The target is the polyketide synthase PksJ from Cyanophyceae.

Target sequence: MSTEIPNDKKQPTLTEIQNWLVAYMTEMMEVDEDEIDLSVPFDEYGLDSSMAVALIADLEDWLGRDLDRTLIYDYPTLEKLAKQVSEP

Starting nanobody, numbered sequentially along its chain: QLQLVESGGGLVQAGGSMRLSCAASGFAYILTMGWHRQAPGKQRELVAKIFRRFTIYDDSVKGRFTISRDNTKNTVYLQMNSLKVEDTAVYYCAAVIIIGPDSNRYWGQGTQVTVSS

Here is the predicted structure of the unmutated complex.
């Protein structure tokens, strides 16, 4: 039985997190979904440090939990970041 | 049920002002809200959007149009000032949302804005 929490939002799956990141990048970089490669580092899309901070903050907001601010540097591709965030 | 409801369109003289609103209901997480427009015989094009904390405008409307969001609601507004005949179009509210394994763009039904000379 799970503990009652004020925010009862279900946590996303790996696939849902990947899709969120793809949508975020398409909206931020003004590109089509098929221009996003999950294995390409964020900085090759031109994502600067202020954009990286915004991405992590917005991901925290969506997930409803805190994330380590260094995650995007430690896991610098969409697939690596999504896998790390999806793990218990 | 997911819905985007636009309001505020109509007829206005050149140089005038108009405010559009769009209320989103039934959405769990909205990544982007904004406005696109489609003039007769043309493709639908972005006018303005709010993507989280970022605001983006088409160059043709910068300085004349202002997009804003009610922080307590999923409602977006487009204040259109100094309207030109060239602004005549159907204006569509749009939202990008996350549903399960997919991201989706949703459109309102559109509202006609007609600017007369």
């Amino acid at each position: 039985m799970s503990t009652e929490i004020p925010n009862d939002k279900k946590q996303p799956t790996l696939t849902e997190i990947q899709n969120w990141l793809v949508a975020y990048m398409t909206e931020m970089m003004e590109v089509d979904e098929d221009e996003i490669d999950l294995s390409v580092p964020f900085d090759e899309y031109g994502l600067d440090s202020s954009m990286a901070v915004a991405l992590i903050a917005d991901l925290e907001d969506w997930l409803g939990r805190d994330l380590d601010r260094t995650l995007i540097y430690d896991y610098p591709t969409l697939e690596k970041l999504a896998k790390q965030v999806s793990e218990p | 049920q997911l819905q985007l409801v636009e309001s505020g369109g109509g007829l206005v003289q050149a140089g005038g002002s108009m405010r559009l609103s769009c209320a989103a209901s039934g959405f769990a997480y909205i990544l982007t809200m904004g406005w696109h427009r489609q003039a007769p015989g043309k493709q639908r094009e972005l006018v303005a959007k709010i993507f989280r904390r970022f605001t983006i405008y088409d160059d043709s409307v910068k300085g004349r149009f202002t997009i804003s969001r009610d922080n307590t609601k999923n409602t977006v507004y487009l204040q259109m000032n100094s309207l030109k005949v060239e602004d005549t179009a159907v204006y569509y509210c749009a939202a990008v949302i996350i549903i399960g394994p997919d991201s989706n763009r949703y459109w309102g039904q559109g509202t006609q804005v007609t600017v007369s000379s």

All structures and binding effects here are computed predictions, and experiments might show something different.

What does A28G, in the binder's CDR1, do to the starting design?

Prediction: Affinity is much higher, and this variant becomes the baseline, the design against which the next trial is compared. Neither alanine nor glycine makes steady contact with the target, but binder Y29 gains a hydrogen bond to the backbone of target D58, and binder K49 settles against target E30. Glycine's flexibility may let the loop position its neighbour better.

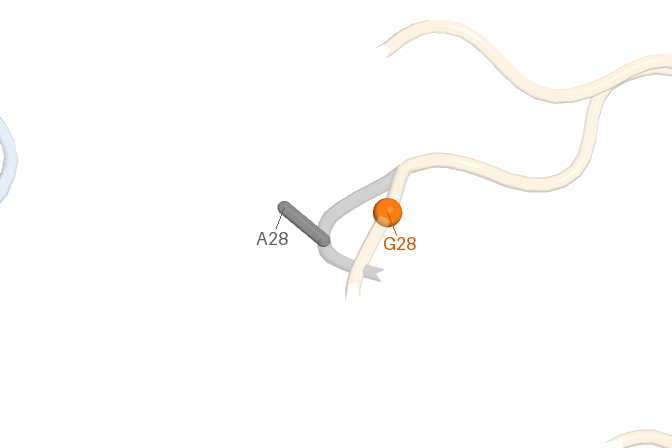
A28G, with no target residue near enough to draw; close-ups show old side chains in gray, new ones in orange and target residues in blue. Dashes in these pictures mark polar contacts in a single prediction; the text follows the consensus of the predictions, so the two can differ.

How does the baseline respond to Y29F in CDR1 with I98M in CDR3?

Prediction: Affinity is much lower. Without its hydroxyl, binder residue 29 loses the hydrogen bond to target D58, and it leaves target W20 and W62 as the pose shifts. The methionine still touches target W20 and adds A23. The missing hydroxyl is a plausible cause, though neither replacement is tested alone.

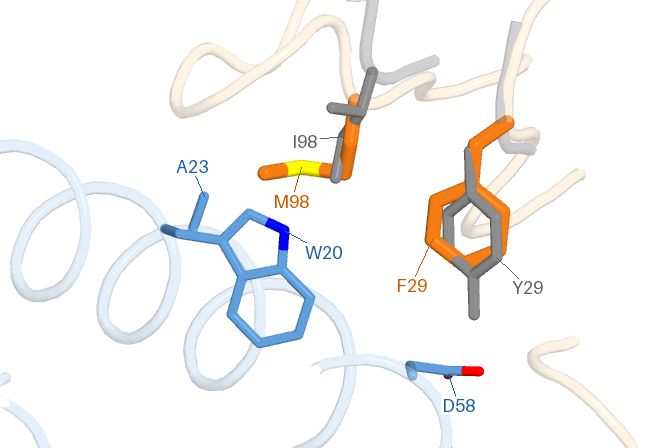
Y29F and I98M by target W20, A23 and D58, with the old binder overlaid on the new pose.

What if F54E in CDR2 accompanies I98P?

Prediction: The pair gives far lower affinity. Binder F54 rests against target M28 and A54, whereas glutamate finds no lasting partner, and the pose moves. Proline keeps the contact with target W20. A charge probably suits the nonpolar patch poorly, but proline could also strain CDR3.

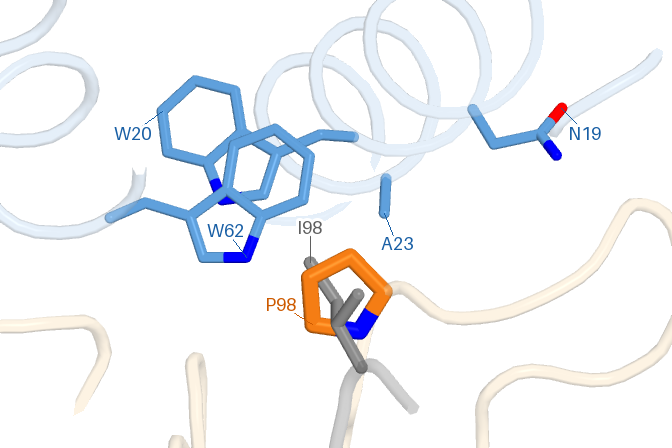
I98P beside target N19, W20, A23 and W62.

What follows from combining L31Y in CDR1 and R53D in CDR2?

Prediction: Affinity falls far below the baseline. Binder L31 lies against target A23, Y24 and E27; in the shifted pose, tyrosine meets D58 instead. Binder residue 53 loses its salt bridge to target D58 and its contact with A54. Both added bulk and repulsion between aspartates may contribute.

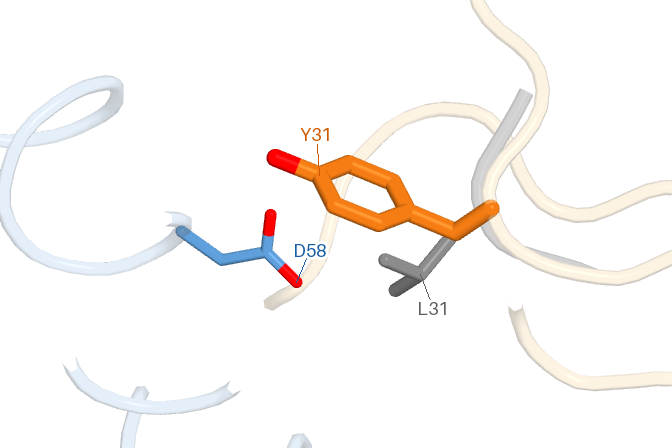
L31Y near target D58, with the old binder overlaid on the new pose.

Does trimming a CDR3 side chain with I97V matter?

Prediction: Affinity is lower. Neither residue holds a steady contact with the target, and although binder K49 slips off target E30, the contacts do not clearly explain the result.

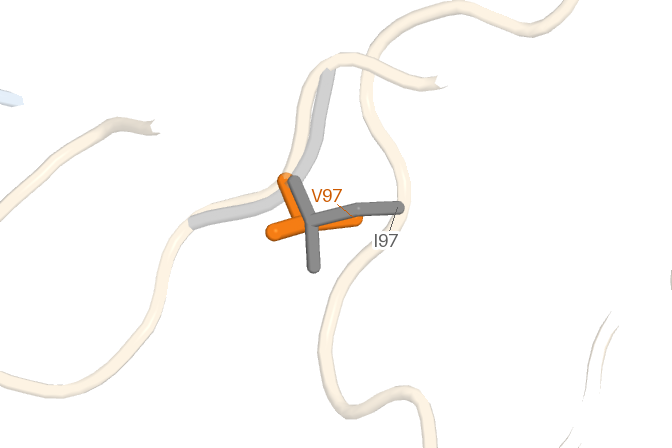
I97V, with no target residue close enough to show.

How do Y29H and the CDR2 replacement R52N fare together?

Prediction: Much lower affinity results. In the baseline, binder Y29 touches target W20 and W62, while binder R52 forms salt bridges with target D58 and D61. The variant cannot be placed reliably, so its contacts are unknown and neither replacement can be singled out.

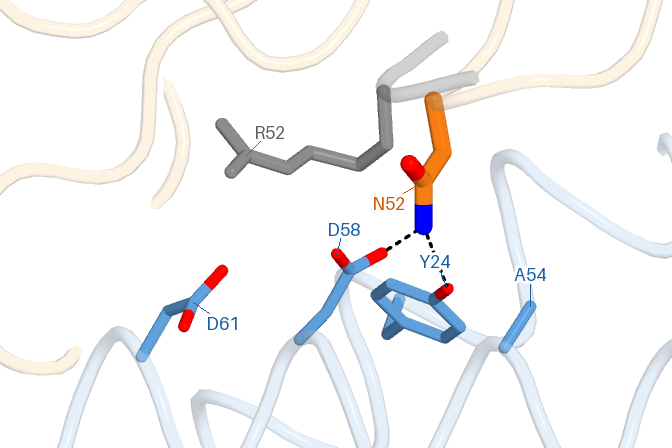
R52N with target Y24, A54, D58 and D61.

What happens when F51Y adds a hydroxyl in CDR2?

Prediction: Affinity is far lower. Binder F51 nestles against target Y24, E27 and M28. Tyrosine makes hydrogen bonds to target Y24, D58 and the A54 backbone, but the pose shifts and binder Y29 leaves target W20 and W62. Satisfying the hydroxyl seems to cost better packing elsewhere.

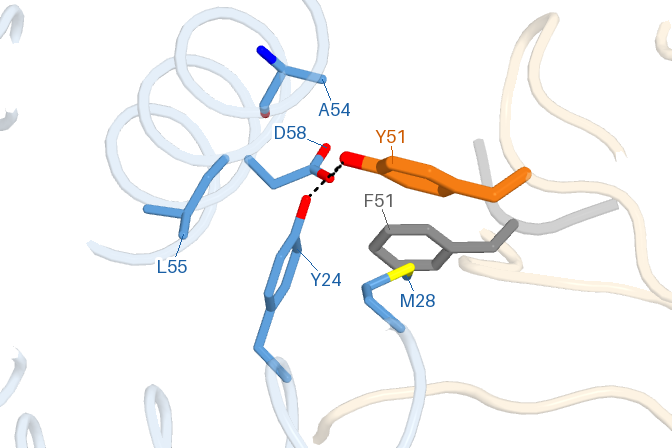
F51Y among target Y24, M28, A54 and D58, with the old binder overlaid on the new pose.

What is the effect of T32H in CDR1?

Prediction: This variant has much lower affinity. Histidine keeps threonine's hydrogen bond to target E27 and also presses against that residue, while binder K49 and R53 lose their packing with target E30 and A54, respectively. The larger ring may disturb its surroundings in this baseline.

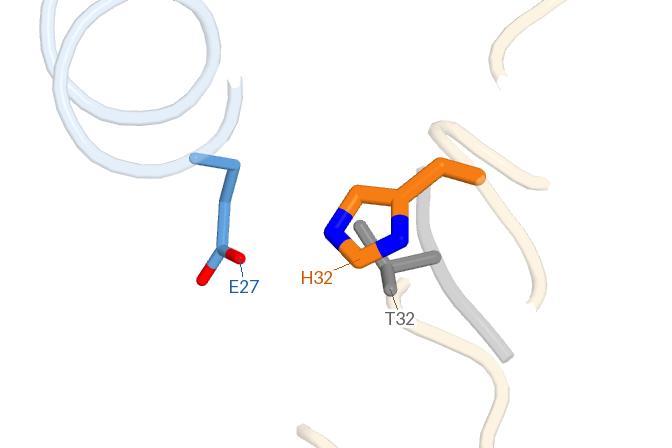
T32H next to target E27.

And if K49Y puts an aromatic ring in place of a CDR2 charge?

Prediction: Affinity drops steeply. Binder K49 grips target E27 through a salt bridge and a hydrogen bond to its backbone. Tyrosine ends up by target D58 and D61 in a different pose, suggesting that the lysine helps set the binder's orientation.

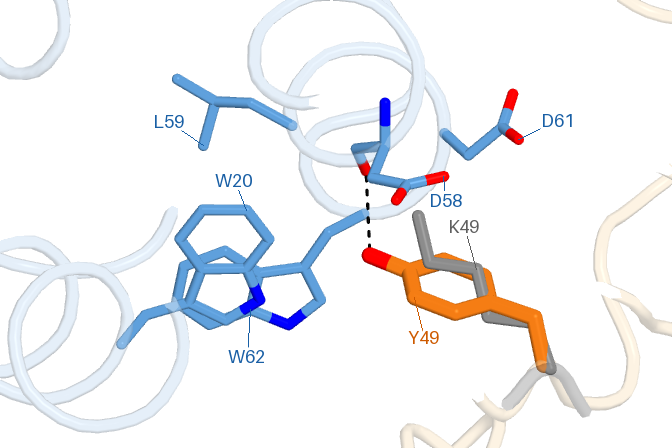
K49Y by target W20, D58, D61 and W62, with the old binder overlaid on the new pose.

What does a positive charge in CDR2, from I56R, bring?

Prediction: Affinity is about the same, and the baseline keeps I56. Arginine retains isoleucine's contact with target E30 and adds a salt bridge to it, while binder R53 loses touch with target A54. The new pairing may only repay the cost of taking those charges out of water.

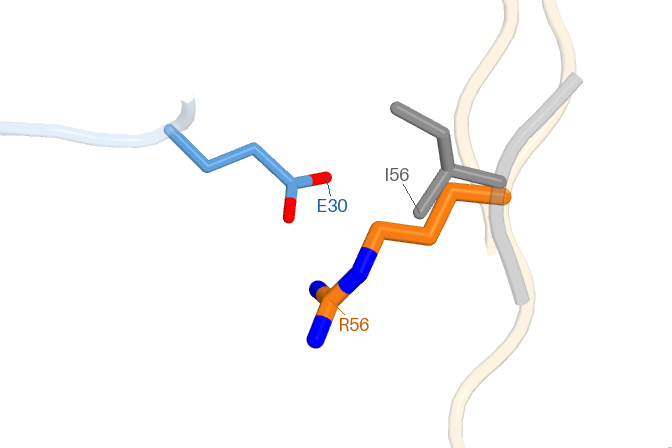
I56R beside target E30.

How does R52Y, which removes a CDR2 charge, compare?

Prediction: Affinity is higher, and R52Y joins A28G in the baseline. Tyrosine stays against target D58 but gives up the salt bridges to D58 and D61. Binder L31, T32 and R53 gain packing with target W20, E27 and A57, respectively, so a closer overall fit may outweigh the lost charge pairs.

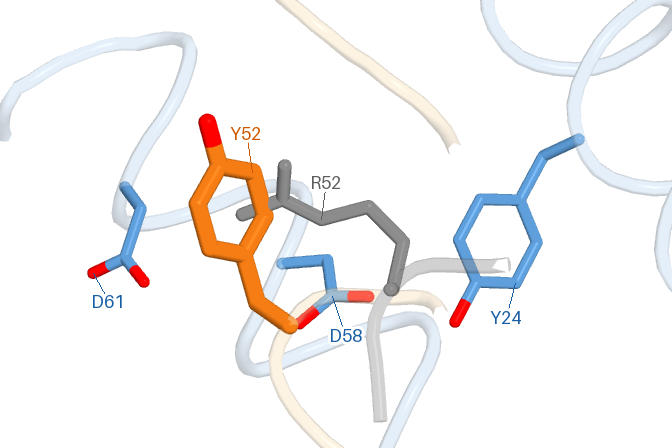
R52Y with target Y24, D58 and D61.

What about S103L in CDR3?

Prediction: Affinity is much lower than for the updated baseline. Binder S103 only grazes target A23, and the leucine variant has no dependable pose. There may be little room for a larger nonpolar group, but the contacts cannot confirm this.

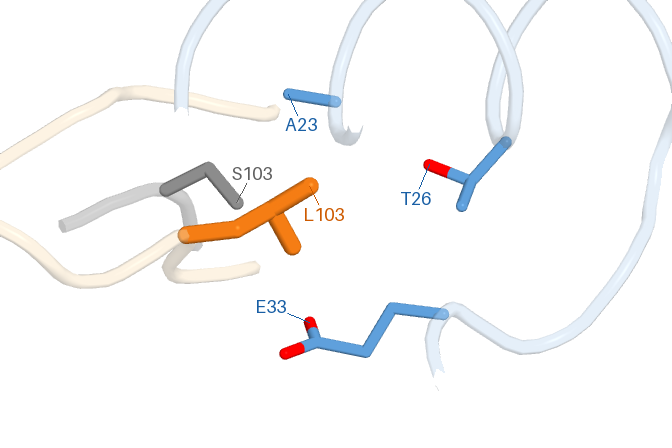
S103L near target A23, T26 and E33.

What happens when Y29M and F51M exchange rings for flexible chains?

Prediction: Together they lower affinity. Binder residue 29 keeps target W62 but loses W20 and the hydrogen bond to D58. Binder residue 51 keeps target Y24 and M28 but loses E27. The backbone hydrogen bond from binder P101 to target N19 also goes. Rigid rings may fit these surfaces better.

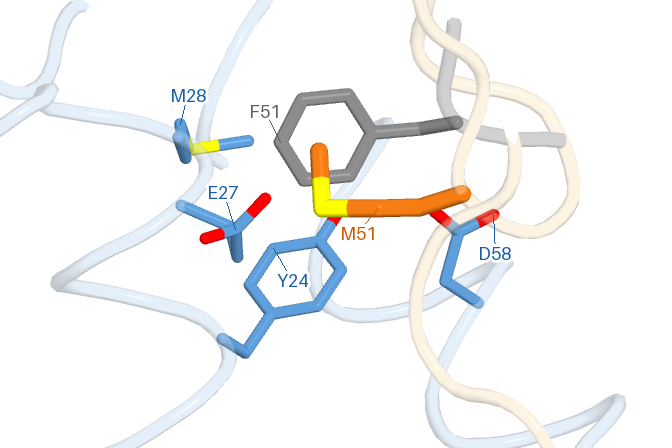
Binder F51M among target Y24, E27, M28 and D58.

How do the adjacent CDR2 replacements R53H and F54Y perform?

Prediction: Affinity is higher, and both enter the baseline. Histidine keeps arginine's contacts with target A54 and A57, trading salt bridges to D58 and D61 for packing and hydrogen bonds with D58. Tyrosine covers target M28, M51 and A54, as phenylalanine does, and also reaches S50. Either replacement could account for the gain, perhaps by fitting this helix more closely.

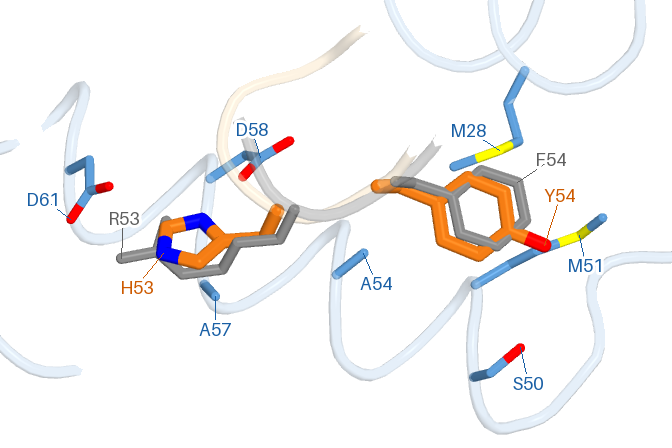
R53H and F54Y against target M28, S50, M51, A54, A57 and D58.

What does T32H do in this baseline, paired with Y52N?

Prediction: Affinity is essentially unchanged, and neither replacement is kept. Histidine preserves threonine's contacts with target E27. Binder Y52 now only brushes target D58 and D61, whereas asparagine hydrogen-bonds to D61. The earlier penalty for T32H may be offset by Y52N or eased by the altered CDR2.

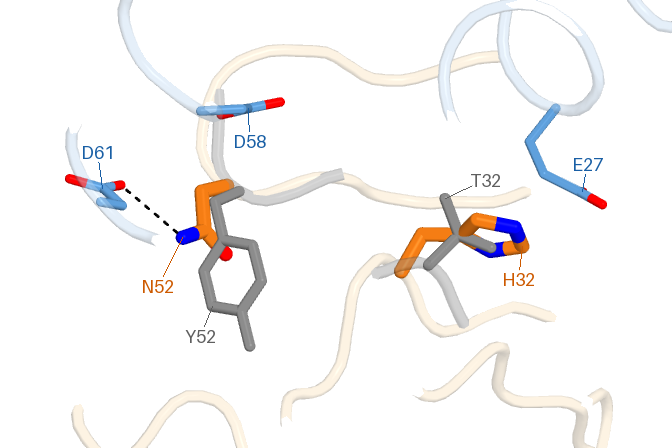
T32H and Y52N with target E27, D58 and D61.

Does a polar ring in CDR3, from V96H, make a difference?

Prediction: Affinity stays about level, so V96 remains. Like valine, histidine leans on target E27, and it adds a hydrogen bond there and a contact with A23. Burying a polar group may cost about as much as these interactions return.

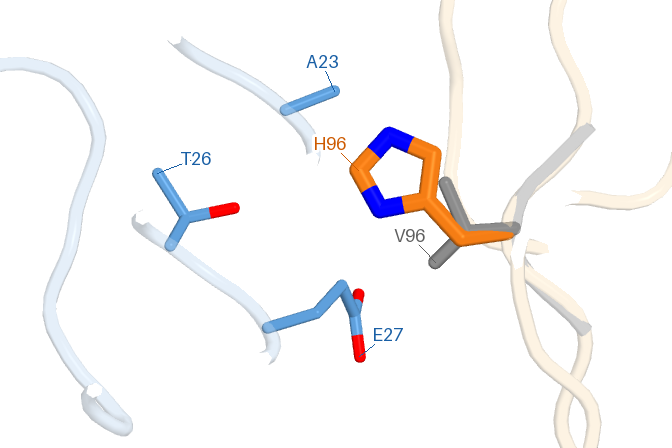
V96H beside target A23, T26 and E27.

What comes of placing leucines in CDR2 with Y54L and I56L?

Prediction: Affinity is similar, and the baseline stands. Binder L54 holds target M28 and A54 but lets go of S50 and M51. Binder L56 touches target M28 as isoleucine does, and binder P101 gains contact with target E16. Covering the core of the nonpolar patch may be enough.

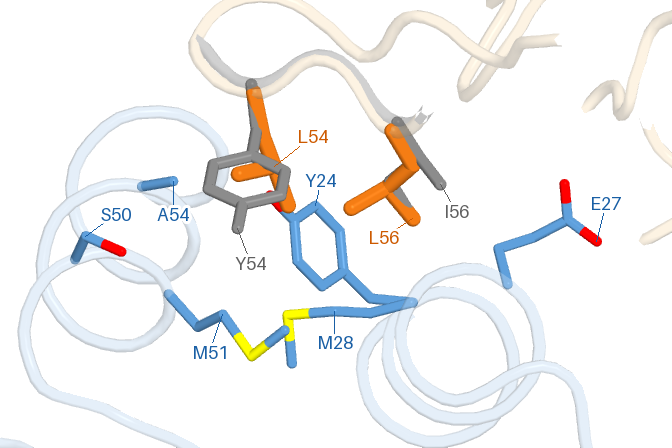
Y54L and I56L near target M28, S50, M51 and A54.

The best design overall carries A28G, R52Y, R53H and F54Y, and its predicted affinity is much higher than that of the start.

Final sequence: QLQLVESGGGLVQAGGSMRLSCAASGFGYILTMGWHRQAPGKQRELVAKIFYHYTIYDDSVKGRFTISRDNTKNTVYLQMNSLKVEDTAVYYCAAVIIIGPDSNRYWGQGTQVTVSS

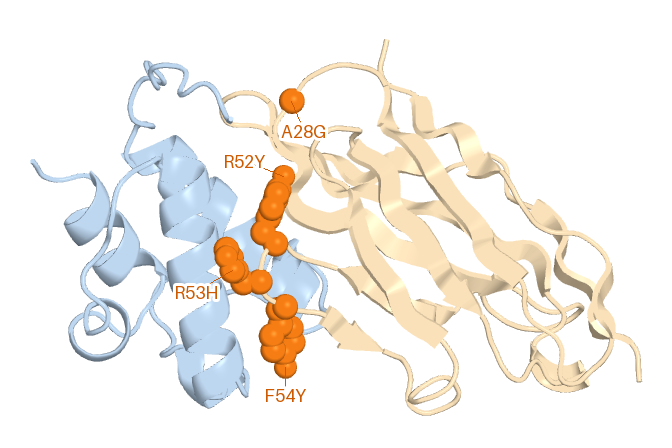
The final complex, with the target pale blue, the binder pale orange and side chains that differ from the start as orange spheres.

For this target, the predictions favor a binder that anchors on target E27 and covers the nearby helical surfaces. Binder K49 and R105 supply positive charge to that glutamate, and T32 adds a hydrogen bond. Binder Y29, L31 and I98 offer aromatic or aliphatic surfaces around target W20 and W62, with glycine preferred at binder position 28. Against target Y24 and M28, binder position 51 does best as phenylalanine. Along the target helix bearing A54 and D58, the favored combination is binder Y52, H53 and a sizeable uncharged residue at 54, with no need for salt bridges.

The predictions argue against a hydroxyl on binder F51, tyrosine at 49, leucine at 103 and shortening I97. Acidic residues at binder 53 or 54 and replacements of Y29 also look unfavorable, though they are tested only in pairs. Extra hydrogen bonds or salt bridges alone do not ensure higher predicted affinity, and every variant that visibly moves the pose fares much worse.